The site on this protein adenylyltransferase poses a problem of mixed chemistry: a largely helical patch displays aromatic and aliphatic side chains right beside acidic and basic ones. A binder, here a nanobody, has to cover the greasy surface while leaving the charges with water or a suitable partner.

Target sequence: MKNKEIEDIKKKILKILKKNKVVRAGIFGSFARGEQRKNSDIDILIETSRPLGFEFVGIQFELEDKLGKKVDLLTYKSIHPLLRERILNEEIRII

Starting nanobody: AVQLQASGGGFVQPGGSLRLSCAASGFTVGDYEMGWFRQAPGKEREFVSSISAGDGTTRYADSVKGRFTISRDNSKNTVYLQMNSLRAEDTATYYCARENYEVNSNEVTYWGQGTQVTVSS

Here is the predicted structure of the unmutated complex.
């Protein structure tokens, strides 16, 4: 069930996101659409209170470790313009 | 060719200190964000510390703040990680990293070979 799996993901990662100064976050992609498969990557959008550099890479690893799945981490600013409306419309907010 | 050579790992007792070195070649360390990550068995790599290009602003994971210090010596083209008050949970393979901002690269980070740090009583 899409709803239950999404809630489980939110519960697992919320502390990590808050610890890393993430001020906005959401799930998009196949998990948001309910189309995920067993081996699907989890697509996550974040916004942070300051630019991160290597800390961004660190957040991705930390999420992958917690979830046991590959995480594609993206910032809201870096969403490709042609995909922005679609991605934001399907987004399920975590923060 | 970009090369990063990490060294300085070893066995140390809790409370001890080590200094890791990352000797770089093929680029100037001051021109790029440089960092340290670590990986314990069965886990993904985790961010430890970074130093920004140019002004040298440092960042630290909360778990190491106050105990670890990143620095660089441009004359030796080397980045260091001074690790004090070491704990068992610091046991890991430590990796030096350089940012990769090149367009069309599938790799956003250049990684060096790891150096093992083992903290045991």
């Amino acid at each position: 069930m899409k709803n239950k799996e999404i809630e489980d993901i939110k519960k697992k990662i919320l502390k990590i996101l808050k610890k890393n100064k993430v001020v906005r976050a959401g799930i998009f992609g196949s998990f948001a659409r309910g189309e995920q498969r067993k081996n699907s990557d989890i697509d996550i959008l974040i916004e942070t209170s300051r630019p991160l550099g290597f800390e961004f890479v660190g957040i991705q690893f930390e999420l992958e470790d917690k979830l046991g799945k590959k995480v594609d981490l993206l910032t809201y600013k870096s969403i490709h313009p042609l995909l922005r409306e679609r991605i934001l419309n399907e987004e399920i907010r975590i923060i | 060719a970009v090369q990063l050579q990490a060294s300085g790992g070893g066995f140390v007792q809790p409370g001890g200190s080590l200094r890791l070195s990352c000797a770089a070649s093929g680029f100037t360390v001051g021109d790029y964000e440089m960092g340290w990550f670590r990986q314990a068995p069965g886990k993904e790599r985790e961010f430890v510390s970074s130093i920004s290009a140019g002004d040298g602003t440092t960042r630290y994971a909360d778990s190491v703040k106050g105990r670890f210090t990143i620095s660089r010596d441009n004359s030796k083209n080397t980045v260091y990680l001074q690790m004090n008050s070491l704990r068992a949970e610091d046991t890991a393979t430590y990796y030096c990293a350089r940012e990769n901002y090149e367009v069309n690269s599938n790799e956003v980070t250049y990684w060096g070979q790891g150096t093992q740090v083992t903290v045991s009583s």

All the structures and binding outcomes below are predicted rather than measured. Numbering runs sequentially along each chain, not by an antibody scheme. Swaps are always in the nanobody, and each mutant is compared with the baseline, the best design up to that point.

### Mutant 1

E33L in CDR1, with E99F and T109Y in CDR3, is predicted to weaken binding. All three original side chains lie against the target's Phe54, and Glu33 also hydrogen-bonds to its backbone. The mutant has no reliable modelled placement, so a lost hydrogen bond and crowding by the new rings are only plausible causes.

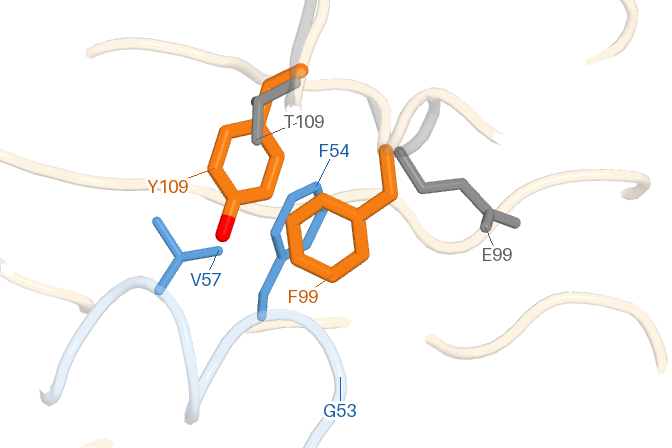
T109Y and E99F are overlaid on the baseline pose near Gly53, Phe54 and Val57, with old side chains gray, new ones orange and target residues blue. The close-ups each come from a single predicted structure, whose polar contacts are dashed; only those that persist from model to model count as bonds in the text.

### Mutant 2

Computed binding goes down sharply with M34V in CDR1 and A97W in CDR3. Binder Met34 only grazes target Phe54, whereas Ala97 sits directly against it. No convincing complex emerges, perhaps because tryptophan cannot fit where a methyl group did.

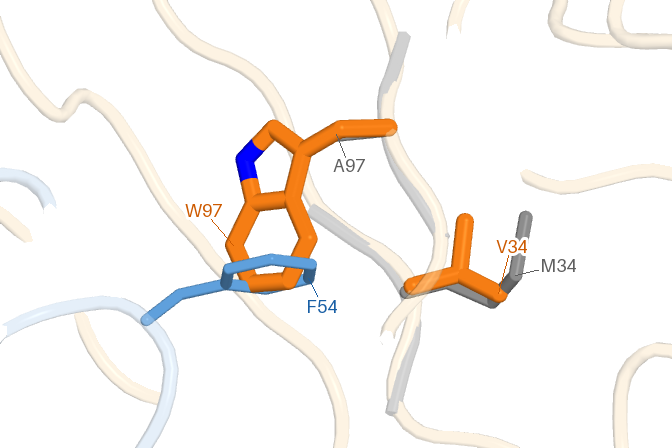
A97W and M34V are overlaid on the baseline pose beside target Phe54.

### Mutant 3

G30I in CDR1 plus N106A in CDR3 is expected to enhance affinity. Position 30 has no stable target contact before or after. Asn106 has none either, but Ala106 rests on target Phe61, a suitable partner for a small nonpolar group. Elsewhere in CDR3, Asn104 now meets target Phe56 and Glu107 forms a salt bridge with target Lys70. That suggests a better-seated loop, although neither swap is tested alone. Both enter the baseline.

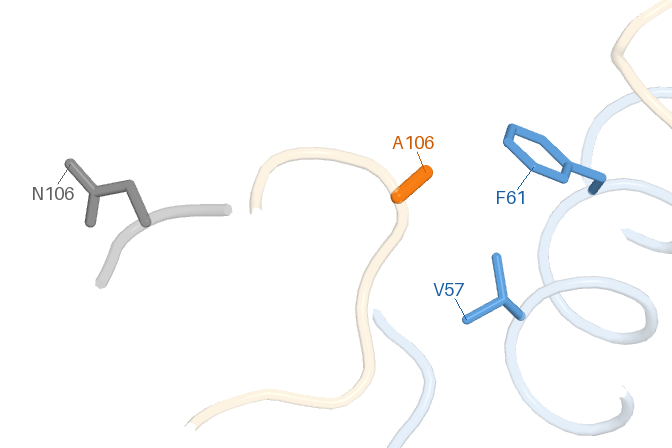
N106A is shown near target Val57 and Phe61, with the old binder overlaid on the new pose.

### Mutant 4

The CDR3 pair S105R and E107G gives a poorer predicted binder. Ser105 merely brushes target Val57 and Gln60, while Arg105 gains a salt bridge to target Asp72. Gly107, however, gives up the bridge to target Lys70. The new charge pair apparently fails to compensate, and glycine may also loosen the loop.

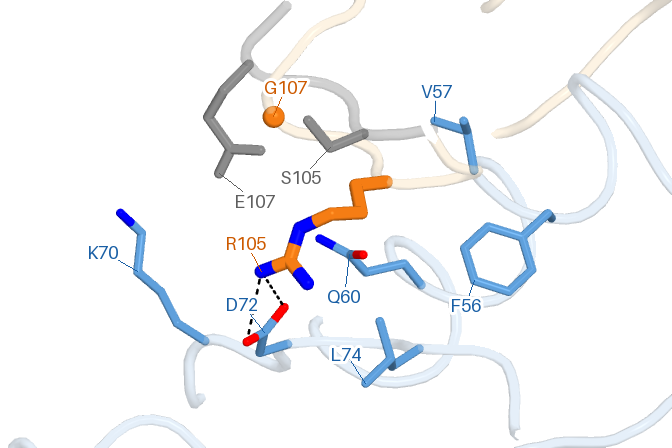
S105R and E107G are shown with target Val57, Gln60, Lys70 and Asp72.

### Mutant 5

Combining E33Y with E99S is predicted to diminish binding greatly. In the baseline, Glu33 covers target Gly53 and Phe54 and bonds to the latter's backbone, while Glu99 hardly reaches Phe54. The mutant cannot be placed with confidence. Tyrosine can form hydrogen bonds, but probably not with the geometry of that carboxylate.

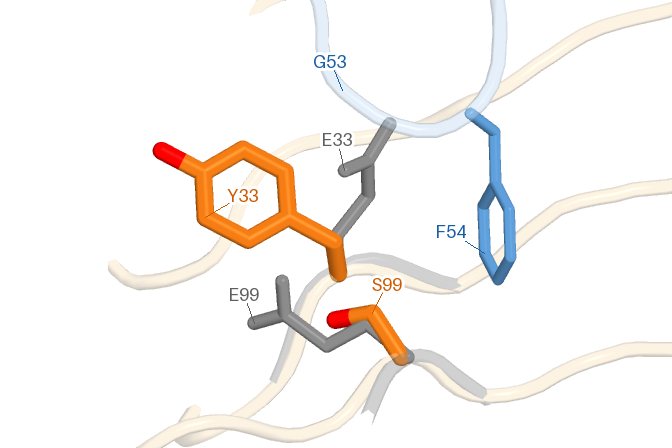
E33Y and E99S are overlaid on the baseline pose by target Gly53 and Phe54.

### Mutant 6

A97L with T109I, both in CDR3, is expected to reduce affinity substantially. Ala97 and Thr109 both touch target Phe54, and their replacements yield no dependable structure. Extra hydrophobic surface can suit a phenylalanine, but only if there is room. As with tryptophan, leucine may be too large for position 97.

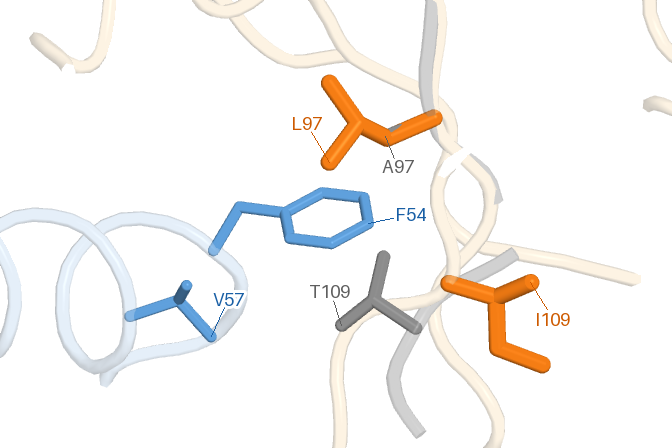
A97L and T109I are overlaid on the baseline pose by target Phe54 and Val57.

### Mutant 7

With M34I in CDR1 and E99L and N104I in CDR3, computed binding goes up markedly. Position 34 stays at the fringe of target Phe54. Leu99 settles against target Gly53 and Phe54, where glutamate made only glancing contact, and Ile104 presents hydrocarbon to target Phe56 in place of an amide.

Target Gln60 also gains hydrogen bonds from the binder's Ala106 backbone and Glu107, though Glu107 now lies near the like-charged target Glu64. Better nonpolar packing and a more firmly held loop are reasonable explanations. All three swaps carry forward.

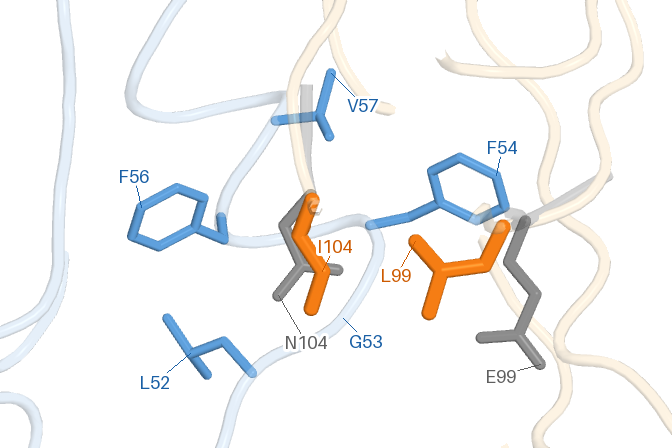
N104I and E99L are shown with target Gly53, Phe54, Phe56 and Val57.

### Mutant 8

I104N and V108S, both in CDR3, make a much poorer predicted binder. Baseline Ile104 leans on target Phe56, while Val108 has no persistent target contact. Losing the isoleucine is the more obvious suspect, but without a trustworthy pose, an effect of Ser108 on loop shape remains possible.

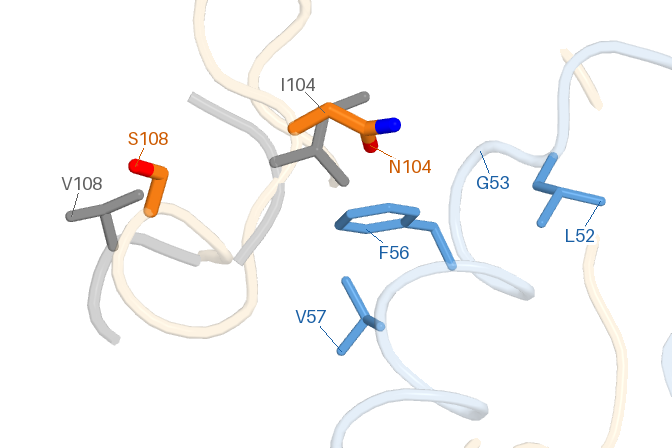
I104N and V108S are shown with target Leu52, Gly53, Phe56 and Val57.

### Mutant 9

E33L together with L99M is predicted to weaken binding severely. Both original residues contact target Gly53 and Phe54, and the mutant's position is unresolved. Methionine is a fairly conservative replacement for leucine, so suspicion falls more on Leu33, whose side chain cannot hydrogen-bond to the target backbone.

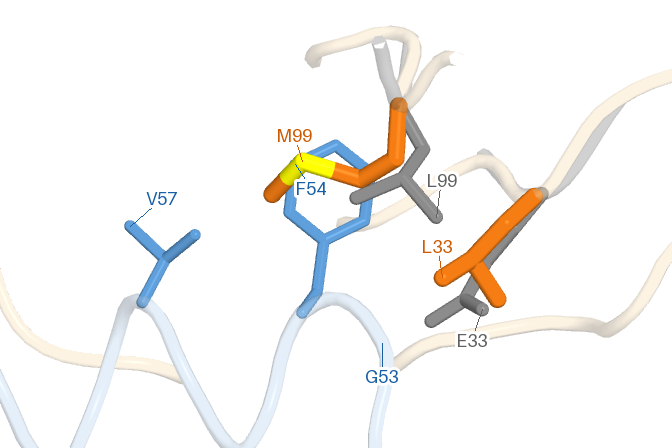
E33L and L99M are overlaid on the baseline pose near target Gly53, Phe54 and Val57.

### Mutant 10

Pairing L99R with I104N is expected to reduce affinity by a wide margin. Arg99 keeps the contacts with target Gly53 and Phe54 and adds a hydrogen bond to the Gly53 backbone. Asn104, though, leaves target Phe56 and only skims Thr75 and Ser78. Binder Ala106 loses target Phe61, and the hydrogen bonds from Ala106 and Glu107 to target Gln60 disappear. This stretch of CDR3 seems to come unseated.

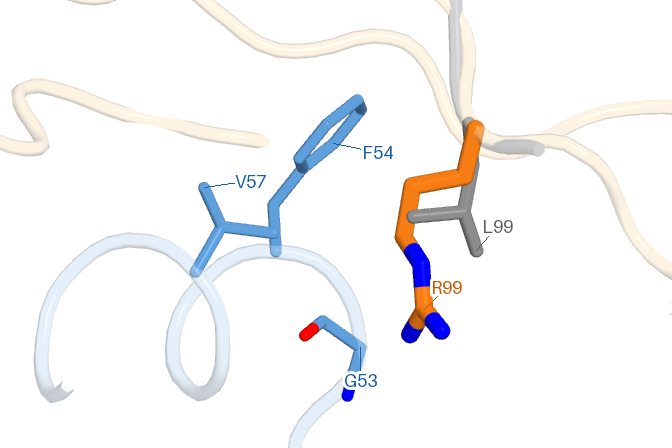
L99R is shown with target Gly53, Phe54 and Val57.

### Mutant 11

Computed binding drops steeply for E33L plus the CDR2 swap R59N. Baseline Arg59 lies against target Glu55 and the like-charged Arg50. Asparagine could ease that repulsion but has less reach, and Leu33 again removes the side chain that bonds to target Phe54. No credible pose is available to separate these effects.

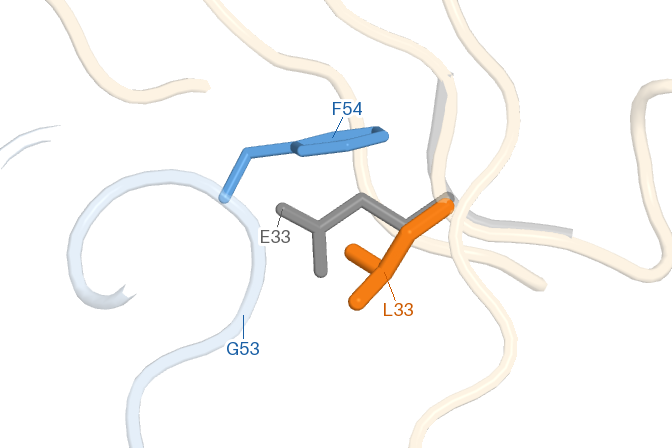
E33L is overlaid on the baseline pose beside target Gly53 and Phe54.

### Mutant 12

E33L with E107A is predicted to diminish binding heavily. Both swaps remove a carboxylate that has partners on the target: the Phe54 backbone for Glu33, and Gln60 and Lys70 for Glu107. The new contacts are uncertain, but any relief of repulsion from target Glu64 appears insufficient.

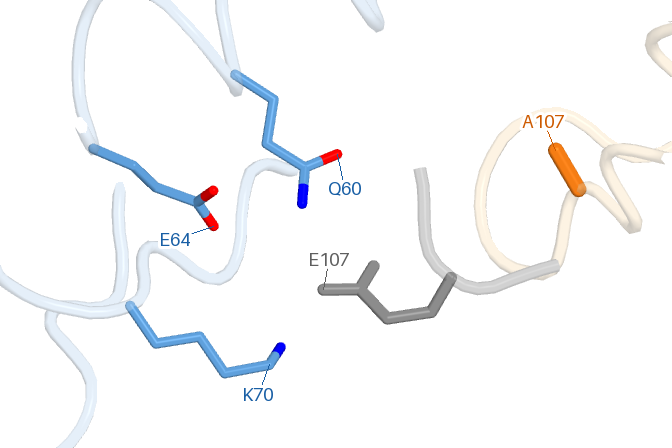
E107A is overlaid on the baseline pose near target Gln60, Glu64 and Lys70.

### Mutant 13

L99R combined with V108S is predicted to boost binding. Arg99 no longer covers target Gly53 as leucine did, but stays against Phe54, which its long side chain can plausibly cover while the charge stays solvated. Position 108 still has no lasting target contact, and binder Ile104 now also reaches target Val57. The contacts explain the gain only in part.

Each of these swaps fares badly alongside I104N, in mutants 8 and 10, which points to the loss of Ile104 as the problem there. Arg99 and Ser108 join the baseline.

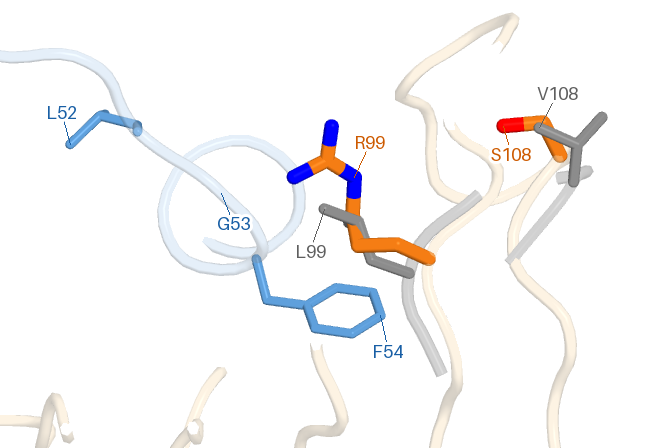
L99R and V108S are shown with target Leu52, Gly53 and Phe54.

### Mutant 14

The CDR3 swaps R98K and E107A produce a far poorer predicted binder. Position 98 is marginal to target Phe54 with either side chain. Ala107 loses the links to target Gln60 and Lys70, while binder Ile104 slips off target Val57 and the Ala106 backbone releases Gln60. Glu107 may therefore brace its neighbors, though a structural role for Arg98 cannot be excluded.

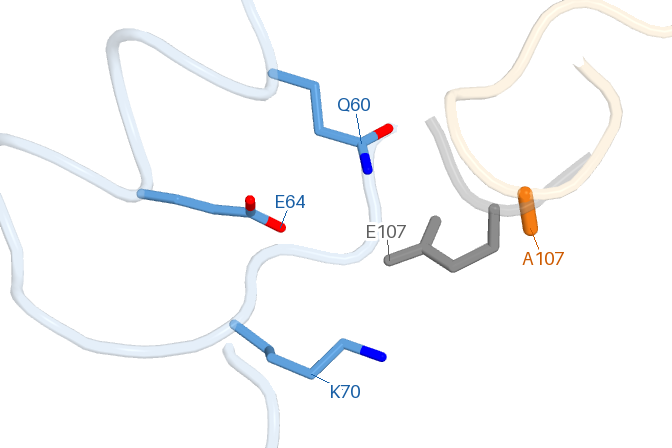
E107A is shown with target Gln60, Glu64 and Lys70.

### Mutant 15

On the updated baseline, the pair E33L and R59N is again expected to reduce affinity drastically. Here Arg59 has a salt bridge to target Glu55, and Glu33 retains its bond to the target's Phe54 backbone. The mutant finds no well-defined pose, consistent with losing polar anchors.

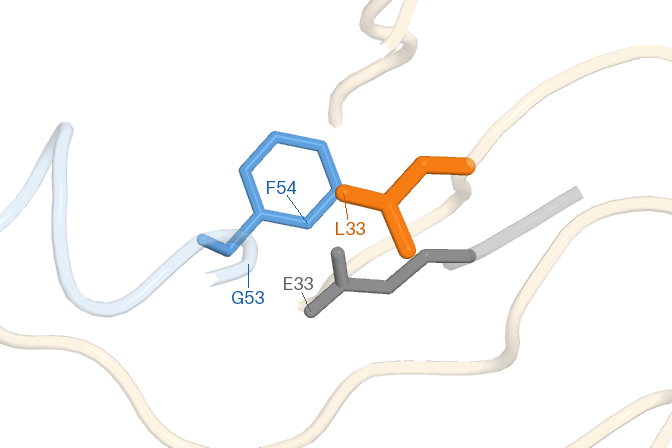
E33L is shown with target Gly53 and Phe54.

### Mutant 16

With I104Q and A106F in CDR3, computed binding goes down a long way. Ile104 spans target Gly53, Phe56 and Val57, while Ala106 touches target Phe61 and bonds through its backbone to Gln60. Glutamine may be too polar for the first spot and phenylalanine too bulky for the second, but the modelled complex is too uncertain to tell.

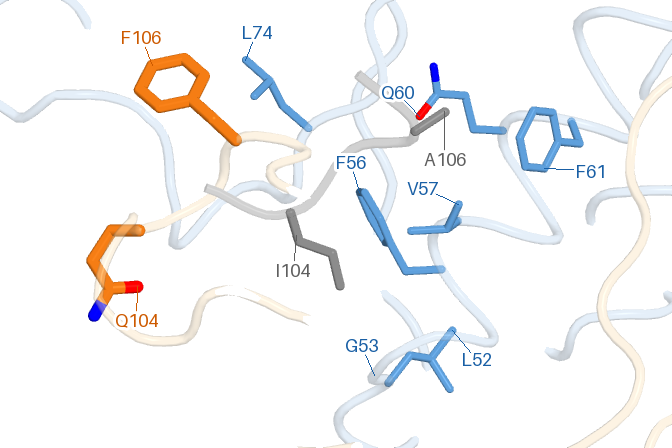
A106F and I104Q are overlaid on the baseline pose near target Phe56, Val57, Gln60 and Phe61.

### What this target wants

The best design is mutant 13, a far better predicted binder than the start, with a confidently modelled interface. Relative to the start, it carries G30I, M34I, E99R, N104I, N106A and V108S.

Final sequence: AVQLQASGGGFVQPGGSLRLSCAASGFTVIDYEIGWFRQAPGKEREFVSSISAGDGTTRYADSVKGRFTISRDNSKNTVYLQMNSLRAEDTATYYCARRNYEVISAESTYWGQGTQVTVSS

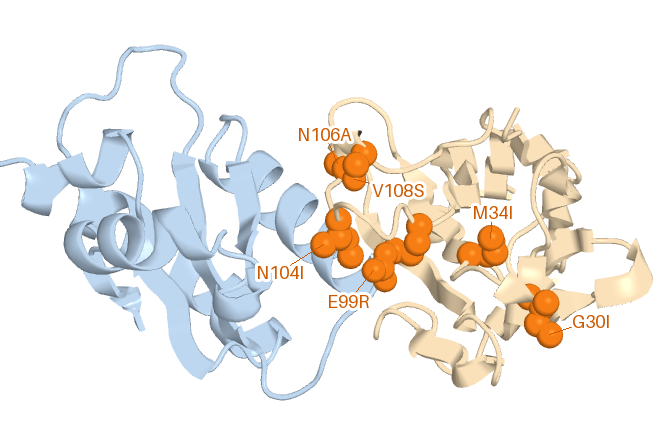
The final complex is shown with the target pale blue, the binder pale orange and the side chains that differ from the start as orange spheres.

The predictions favor close packing around the target's phenylalanines. Phe54 is surrounded by binder Glu33, Phe37, Phe47, Ser50, Ala97, Arg99 and Thr109, with leucine also accommodated at 99. Target Phe61 meets binder Ala106 and the framework residues Phe37, Glu44, Arg45 and Trp111, although no framework swap is tested. Target Phe56 and Val57 are best served by a branched hydrophobic side chain, isoleucine, at 104.

Around that core, the models favor glutamate at 33 for the target's Phe54 backbone and at 107 for its Gln60 and Lys70. Binder Arg59 pairs with target Glu55, though its own contribution is less certain.

They disfavor removing those glutamates, putting a polar amide at 104, or adding bulk at 97, 106 or 109. Since every mutant combines swaps, these preferences are inferences, but together they suggest adding hydrophobic surface only where it fits and displaces no polar anchor.